# A minibinder against Teneurin-2: trial notebook

The target is Teneurin-2 (Ten-2), listed as coming from Salmonella enterica I; the sequence may be one domain of it.

Target sequence: MLQHRYDVQGNRTETQMPDGRTLRYLYYGSGHLQQINLGRDVISEFTRDHLHREVQRSQGRLDTRRMYDRTGRLTRKLTCKGMRGVVPETFIDREYAYSGQDELLKKRHSRQGVTDYFYDTTGRITACRNEAYLDSWQYDAAANLLDRRQGETAQAGAGSVVPFNRITSYRGLHYRYDEYGRVVGKAGP

Starting minibinder: DEEYIFYFIEKAAELGISNINDLLILIAIFEEIANDPNAEFYPNDEDFFEDMELYLEEFYERLNQ

The predicted pose of the binder on its target:
Amino acid sequence: MLQHRYDVQGNRTETQMPDGRTLRYLYYGSGHLQQINLGRDVISEFTRDHLHREVQRSQGRLDTRRMYDRTGRLTRKLTCKGMRGVVPETFIDREYAYSGQDELLKKRHSRQGVTDYFYDTTGRITACRNEAYLDSWQYDAAANLLDRRQGETAQAGAGSVVPFNRITSYRGLHYRYDEYGRVVGKAGP
Amino acid sequence: DEEYIFYFIEKAAELGISNINDLLILIAIFEEIANDPNAEFYPNDEDFFEDMELYLEEFYERLNQ
């Protein structure tokens, strides 16, 4: 059975494991996660900007950096692998471009190449094009999916897409989407 | 959030993680990160799962050191 401890602000500061190991969580300000420790070992360490958004995270050999545009949308996530003080090598680099209506238009992935996303006038995804494949979707007047066409390779960037049955889960996990297919993230409680 | 745990357990099993105490530690780590008021946002599911699998693998290697 897990046992948790909390500070006066309600932040979880400790989780005690049945096997005697202890997770500790460090925060600054009103509850911005800064560090996760297992015993005396630092597991995750976060660096945040003045809006408290994550801009860098260290997790073992992984160094992840996040960049945002002026409206707060994620424009790049760069994951490098290597120890601190050693020149890390790029592992995964993703760049994102958006429409003025917050639709994802393009993703540049260092390993998977460039994916373009297309939408109808109501904001529903109609095509997802990568160098290796093209996926397309059609909808009736009631926003039901009429037809889905997939490329010859595995789908990229999309699961089963139906406006009111849009995948909010992937392999059993759930994610928040707005009514236009834009990922708005997973919020805590 | 229950759905997170289901996927997490399936992926952990694929990586060969069988120690229940290690699984509980990993779940607690991911839950705390997910409960951050400035939780990580992803433009799509594919990228979230790509990173989750990467982080899970790295965390588990840390537990075995």

Structures and outcomes alike were computed by a structure prediction model, not measured, and real binding may differ.

## Trial 1: Asp45Leu

This mutation, at the start of the binder's helix 3, left predicted binding about level with the parent, here the starting design, which was kept. Asp45 had only brushed target residues Tyr175, Tyr177 and Val183. Leu45 settled against Val183, as a nonpolar side chain might. Elsewhere, the binder's Ile29 gained packing on target Ile43, and its Asn44 a hydrogen bond to target Tyr117. None of this moved the ranking noticeably.

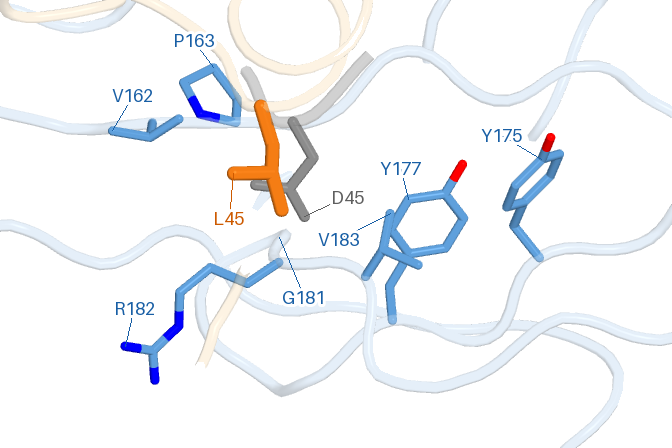
Asp45Leu, with the old side chain in gray, the new one in orange and target residues including Tyr175, Tyr177 and Val183 in blue. In every panel, a dashed line is a polar contact in that particular model; the description keeps to bonds found in a majority of the models.

## Trial 2: Phe41Asn

Replacing Phe41, in the loop between helices 2 and 3, made no real difference to the predicted ranking, and the parent stayed. Phe41 had made only slight contact with target Arg66 and Leu74, and Asn41 held no lasting contact at all. With so little to lose, a neutral result is unsurprising. The binder's Leu24 also picked up packing on target Met17.

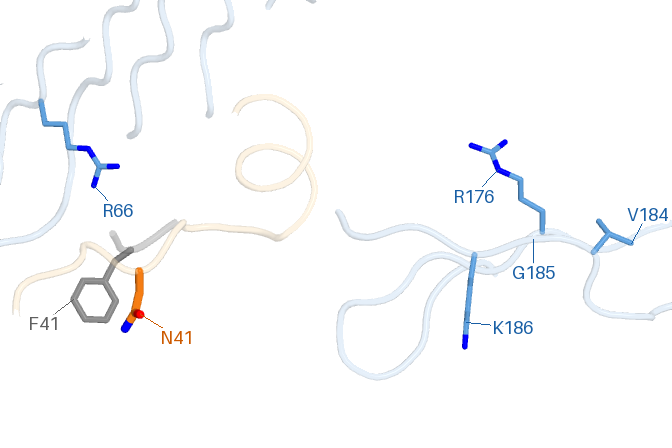
Phe41Asn, drawn with target residues Arg66, Arg176 and Val184.

## Trial 3: Pro43Tyr + Phe49Met

The pair was a poorer predicted binder than the parent and was dropped. Pro43, in the loop, had packed on target Tyr96 and Leu104; Tyr43 merely grazed target Lys77. Position 49, in helix 3, had no lasting target contact with either residue. Elsewhere, Leu24 lost target Pro18, Tyr42 lost its hydrogen bond to target Lys77, and Asp47 no longer packed on target Arg94, though Tyr55 gained packing on target Gln59. The lost packing at position 43 may have contributed, but the two mutations were not tested apart.

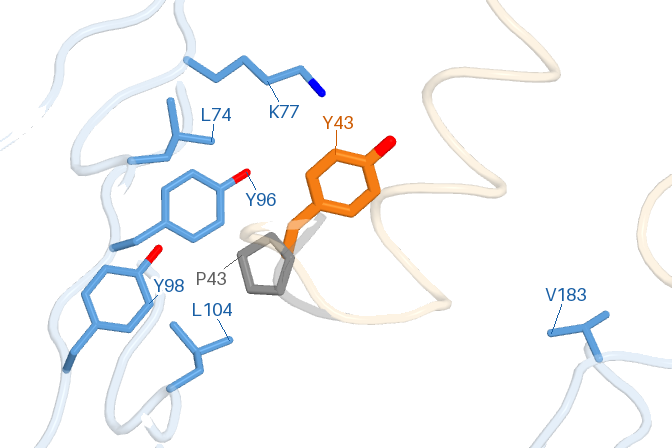
Pro43Tyr, drawn with target residues Lys77, Tyr96 and Leu104.

## Trial 4: Asn44Thr

This loop mutation was predicted to bind more tightly than the parent, a plain gain, and became the new parent. Asn44 had only skimmed target Leu104, Lys107 and Tyr117, whereas Thr44 packed on Tyr117. Threonine's methyl group may suit that aromatic neighbor better than asparagine's wholly polar end. The binder's Ile29 also gained packing on target Ile43, while Leu24 lost Pro18.

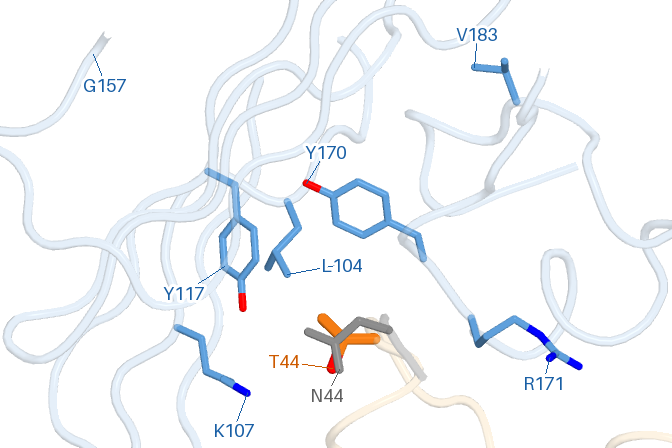
Asn44Thr, drawn with target residues Leu104, Lys107 and Tyr117.

## Trial 5: Ala34Trp + Glu40Lys

Together these mutations ranked lower than the parent, which was retained. Position 34, in helix 2, had no lasting target contact before or after. Glu40, in the loop, had formed salt bridges with target Arg57, Arg66 and Lys77, despite sitting near the like-charged target Glu54. Lys40 lost all three and came close to Arg57, another positive charge. That reversal is a likely source of the predicted loss, though Trp34 cannot be cleared. The binder also shifted on the target, and Ile29 and Leu54 lost packing on target Ile43 and Leu62.

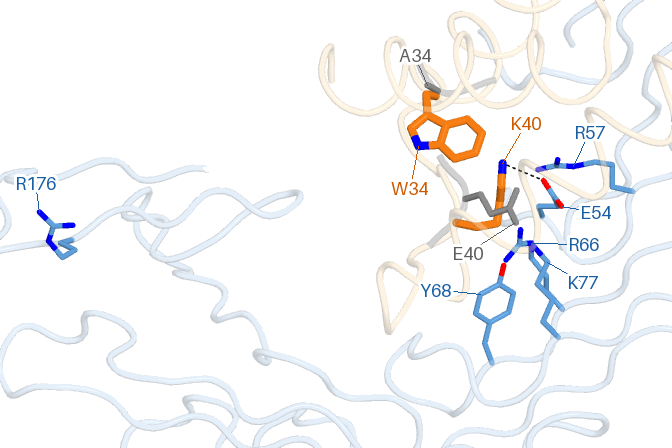
Glu40Lys and Ala34Trp, drawn with target residues Glu54, Arg57, Arg66 and Lys77.

## Trial 6: Phe48Glu + Asp51Phe

A large predicted loss followed from this helix 3 pair, and the parent stood. Glu48 gained salt bridges with target Arg66 and Lys77, where Phe48 had held no lasting contact. Asp51, however, gave up its salt bridges with Lys77 and Arg94; Phe51 packed instead on target Arg57, Gln59, Thr64 and Thr79. Those are polar or charged neighbors, perhaps a poor match for a phenylalanine. The binder shifted, and Glu40 lost its salt bridge with Arg57. The shares of the two mutations remain unknown.

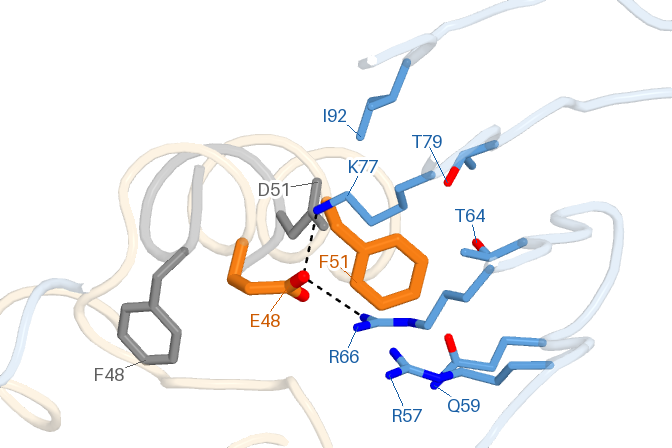
Asp51Phe and Phe48Glu, drawn with target residues Arg57, Gln59, Arg66, Lys77 and Thr79.

## Trial 7: Ile25Val + Glu32Arg

Predicted binding was essentially unchanged by these two helix 2 mutations, so the parent was kept. Ile25 had packed on target Met17, Arg21, Leu23 and Leu38; the smaller Val25 kept only Met17 and Leu38. Glu32 had packed on target Tyr25 and Leu33 and hydrogen-bonded to Tyr27. Arg32 kept that hydrogen bond and packed on both tyrosines. Its long side chain may explain why the change of charge was tolerated, although one mutation could be masking the other.

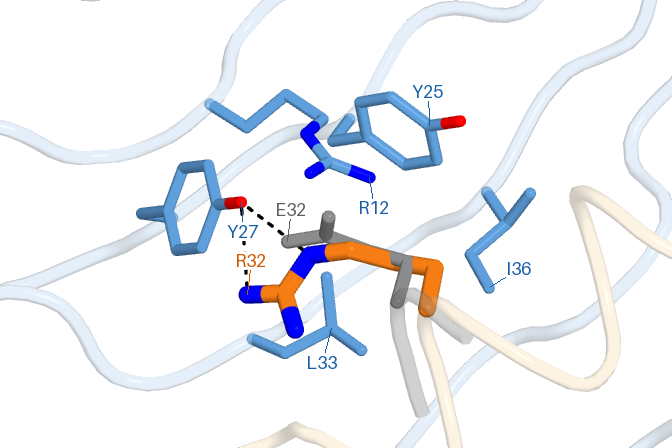
Glu32Arg, drawn with target residues Arg12, Tyr25, Tyr27 and Leu33.

## Trial 8: Glu3Ile

This mutation in helix 1 was predicted to bind more weakly than the parent, which remained in place. Neither Glu3 nor Ile3 had a lasting contact with the target, and no other contact changed. The contacts therefore give no explanation for the loss.

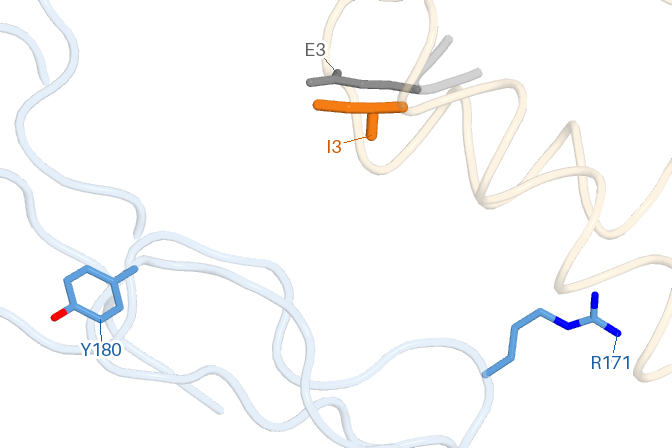
Glu3Ile, drawn with target residues Arg171 and Tyr180.

## Trial 9: Asp22Arg + Leu63Tyr

The double mutant was a far poorer predicted binder, and the parent was not replaced. Asp22, in helix 2, had made a salt bridge with target Arg21; Arg22, carrying the same charge as that residue, made no lasting contact. Near the end of helix 3, Leu63 had lightly touched target Arg21 and Leu38, and Tyr63 packed on target Asp41. The binder shifted, costing Ile25 its packing on Arg21 and Leu23, and Ile29 its packing on Ile36. Charge repulsion at position 22 is a plausible cause, but Tyr63 may share the blame.

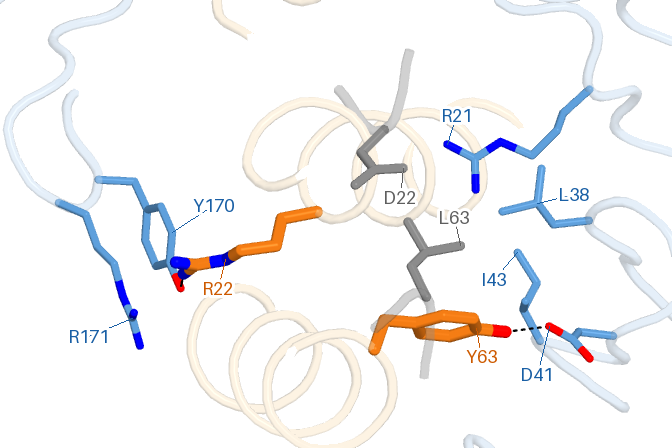
Leu63Tyr and Asp22Arg, drawn with target residues Arg21, Leu38 and Asp41.

## Trial 10: Phe59His

On its own, this helix 3 mutation brought a large predicted loss, and the parent carried on. Both Phe59 and His59 packed on target Ile43 and Gln59, so the local contacts look alike. Histidine is smaller and more polar, which may make it a weaker partner for Ile43. The binder also shifted: Glu32 lost target Leu33, Tyr42 its hydrogen bond to Lys77, and Asp47 its packing on Arg94, while Leu54 gained target Ile92.

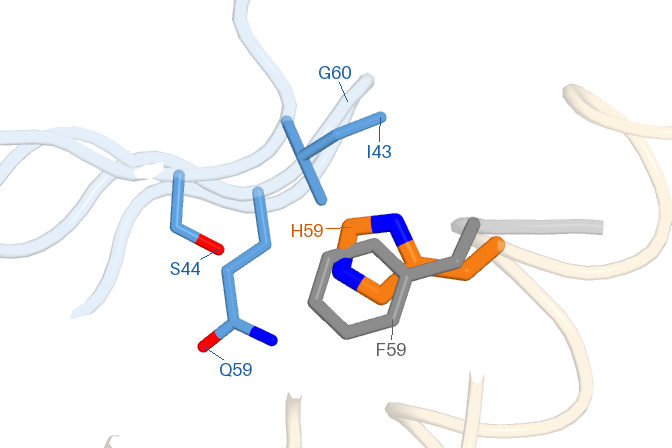
Phe59His, drawn with target residues Ile43, Gln59 and Gly60.

## Trial 11: Thr44Gln + Tyr55Arg

This combination ranked much lower than the parent and went no further. Gln44 actually made more contacts than Thr44, packing on target Leu104, Tyr117 and Phe164 and hydrogen-bonding to Lys107 and Tyr117. In helix 3, Tyr55 had packed on target Leu62 and hydrogen-bonded to Lys77. Arg55 lost both, packing on Arg57 and Gln59 and hydrogen-bonding to Gln59 and Thr64. It also put a positive charge near target Arg57 and Lys77, a probable liability, although the trial does not separate the two mutations.

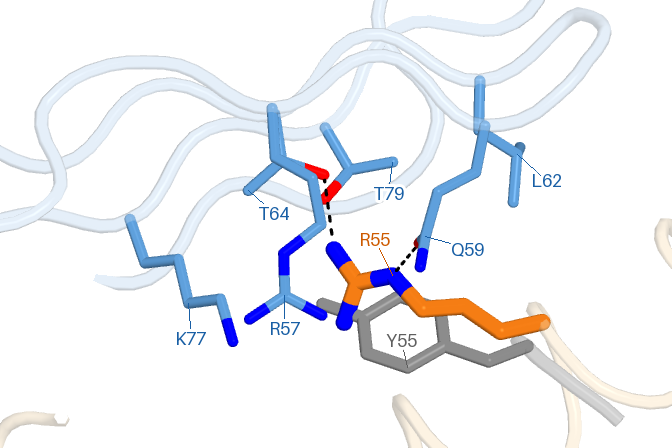
Tyr55Arg, drawn with target residues Arg57, Gln59, Leu62, Thr64 and Lys77.

## Trial 12: Ile5Leu

Swapping one nonpolar residue for another in helix 1 gave a predicted ranking on a par with the parent, which stayed. Neither side chain had a lasting target contact, and no contacts changed elsewhere. The similar size and character of the two residues fit that result.

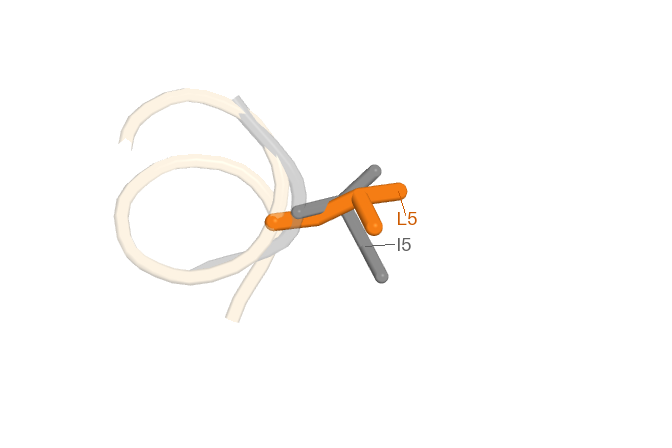
Ile5Leu, with no target residue close enough to be drawn.

## Trial 13: Glu58Tyr

Predicted binding held steady with this helix 3 mutation, and the parent was kept. Glu58 had formed a salt bridge with target Arg61, hydrogen-bonded to that residue's backbone, and packed on Gly60, Arg61 and Leu62. Tyr58 replaced these with packing on Ile43, Gln59 and Gly60 and hydrogen bonds to the backbones of Ile43 and Gly60. The binder shifted: Glu32 gained a salt bridge with target Arg12, but Ile25 lost Leu38 and Ile29 lost Ile36 and Ile43. Tyrosine can offer both packing and polar contact, which may have offset the lost charge pair.

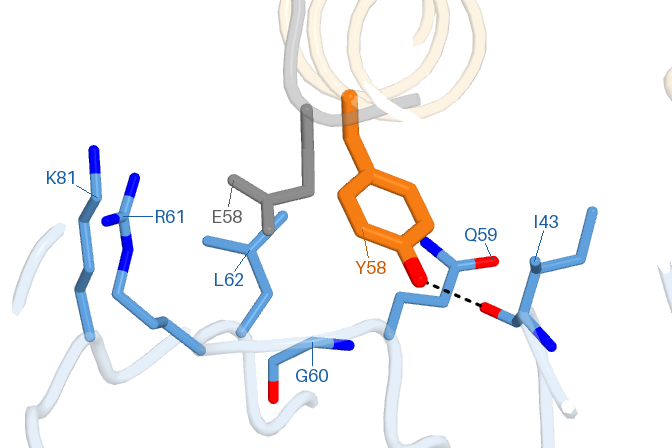
Glu58Tyr, drawn with target residues Ile43, Gln59, Gly60, Arg61 and Leu62.

## Trial 14: Ala28Ile + Arg62Ile

This pair was a better predicted binder, a plain gain, and took over as the parent. In helix 2, Ala28 had barely reached target Leu23 and Tyr25; the larger Ile28 packed on target Leu2, Met17 and Leu23. In helix 3, Arg62 had hydrogen-bonded to the backbone of target Val42 and packed on Ile43 and Gly60. Ile62 gave up the hydrogen bond, kept the packing and added Asp41. Glu32 gained a salt bridge with Arg12, and Leu63 packed on Leu38. More nonpolar contact probably helped, but credit cannot be divided between the mutations.

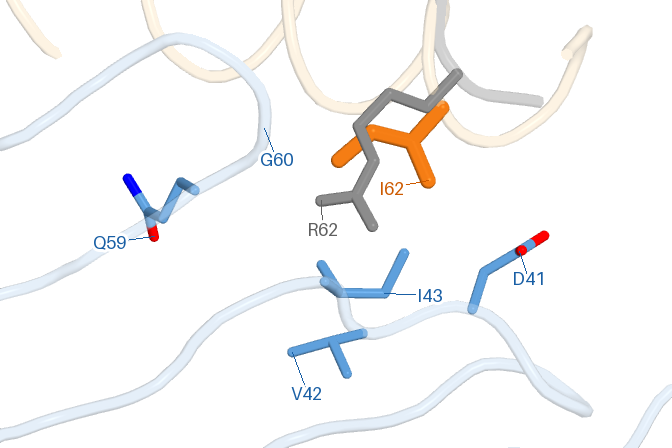
Arg62Ile, drawn with target residues Asp41, Val42, Ile43 and Gly60.

## Trial 15: Ile29Leu + Phe49Lys

Predicted binding fell sharply with this pair, leaving the parent in place. Leu29, in helix 2, kept target Ile36 and Ile43 but lost Leu23. In helix 3, Phe49 had packed on target Ile167 in this parent, and Lys49 made no lasting contact. The binder shifted, so that Glu32 lost Ile36 and Ile33 lost both Ile36 and Phe46. The altered shape at position 29 may have disturbed this nonpolar patch, yet position 49 was also in play.

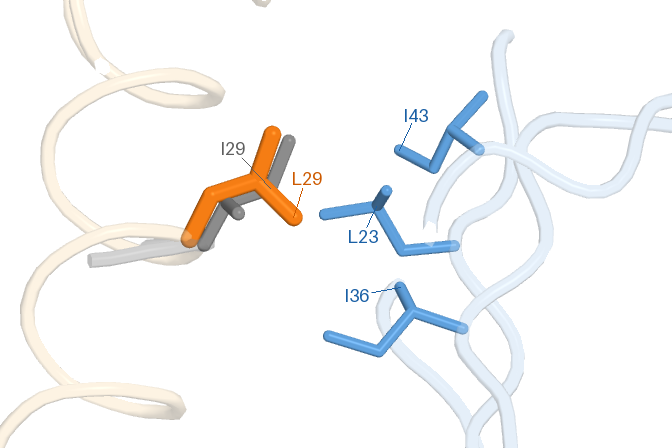
Ile29Leu, drawn with target residues Leu23, Ile36 and Ile43.

## Trial 16: Phe41Asn + Phe49Lys

The two mutations together ranked level with the parent, which was retained. Asn41 gave up a slight contact with target Leu74, and Lys49 again lost the packing on Ile167. Since Lys49 was tolerated here, Ile29Leu becomes the likelier source of the previous trial's loss, though Lys49 was never tested alone.

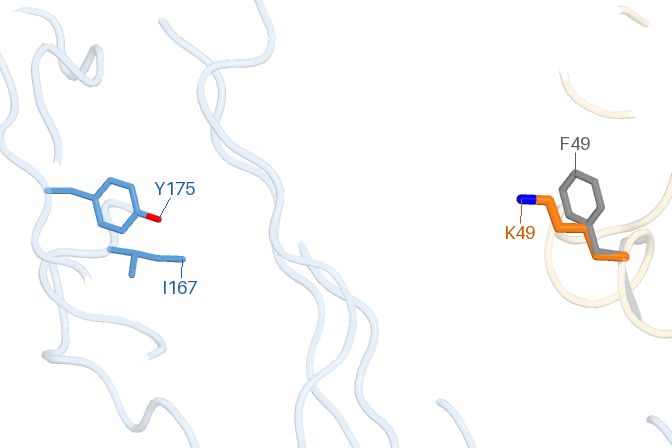
Phe49Lys, drawn with target residues Ile167 and Tyr175.

## Trial 17: Asp36Lys

This single loop mutation produced a large predicted loss, and the parent was unchanged. Asp36 had formed a salt bridge with target Arg48, and Lys36 had no lasting contact. Placing a positive charge where an acid had paired with arginine is the likely reason. Packing was also lost between Ile25 and target Leu23, Glu32 and Leu33, and Asn38 and His52, while Tyr55 gained Gln59.

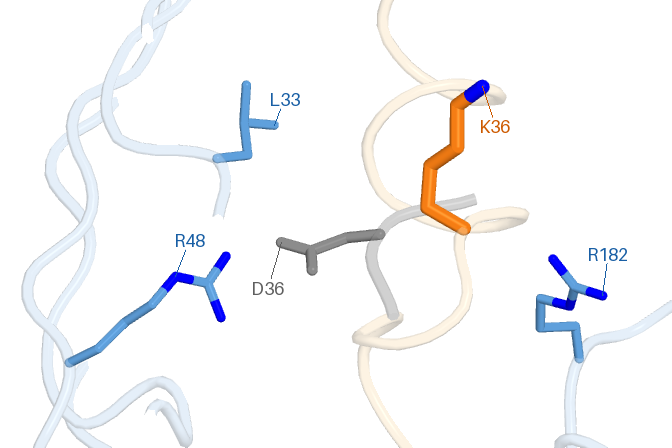
Asp36Lys, drawn with target residues Leu33, Arg48 and Arg182.

## The best design

The best design was the one from trial 14, carrying Asn44Thr, Ala28Ile and Arg62Ile. It is predicted to bind far more tightly than the starting design.

Final minibinder: DEEYIFYFIEKAAELGISNINDLLILIIIFEEIANDPNAEFYPTDEDFFEDMELYLEEFYEILNQ

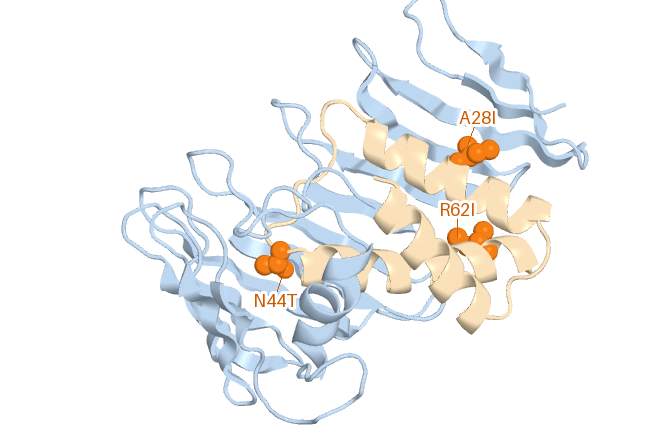
The whole final complex, with the target in pale blue, the binder in pale orange and the side chains that differ from the start as orange spheres.

## What this target wants from a binder

The predictions favor a nonpolar face on the binder's helix 2. Leu24, Ile25, Ile28, Ile29 and Ile33 lie against target residues such as Met17, Leu23, Ile36 and Ile43. Ile28 arrived in a winning pair, and Ile29 appears sensitive even to leucine, though that was seen only alongside another mutation. Valine at 25 was tolerated in a pair.

Around that face, the target is rich in arginine and lysine, and acidic binder residues suit it. Asp36 has the clearest support, because its change to lysine was tested alone. Asp22, Glu40 and Asp51 point the same way, but only from paired mutations. Asp47 and Glu50 make similar salt bridges and were never varied. An acid is not essential everywhere: arginine at 32, in a pair, and tyrosine at 58 kept the ranking level.

On helix 3, the predictions favor phenylalanine at 59, and probably tyrosine at 55 over arginine. Isoleucine at 62 came with a gain shared with Ile28. In the loop, threonine at 44 beat asparagine, and Pro43 seems worth keeping, with the doubt that its replacement was paired.

Positions 5, 41 and 45 tolerated the changes tried. Position 3 did not, for reasons the contacts do not show. Above all, the predictions advise against placing positive charge beside the target's basic residues, and against counting contacts alone: Gln44 and Phe51 both gained some in designs that ranked far lower.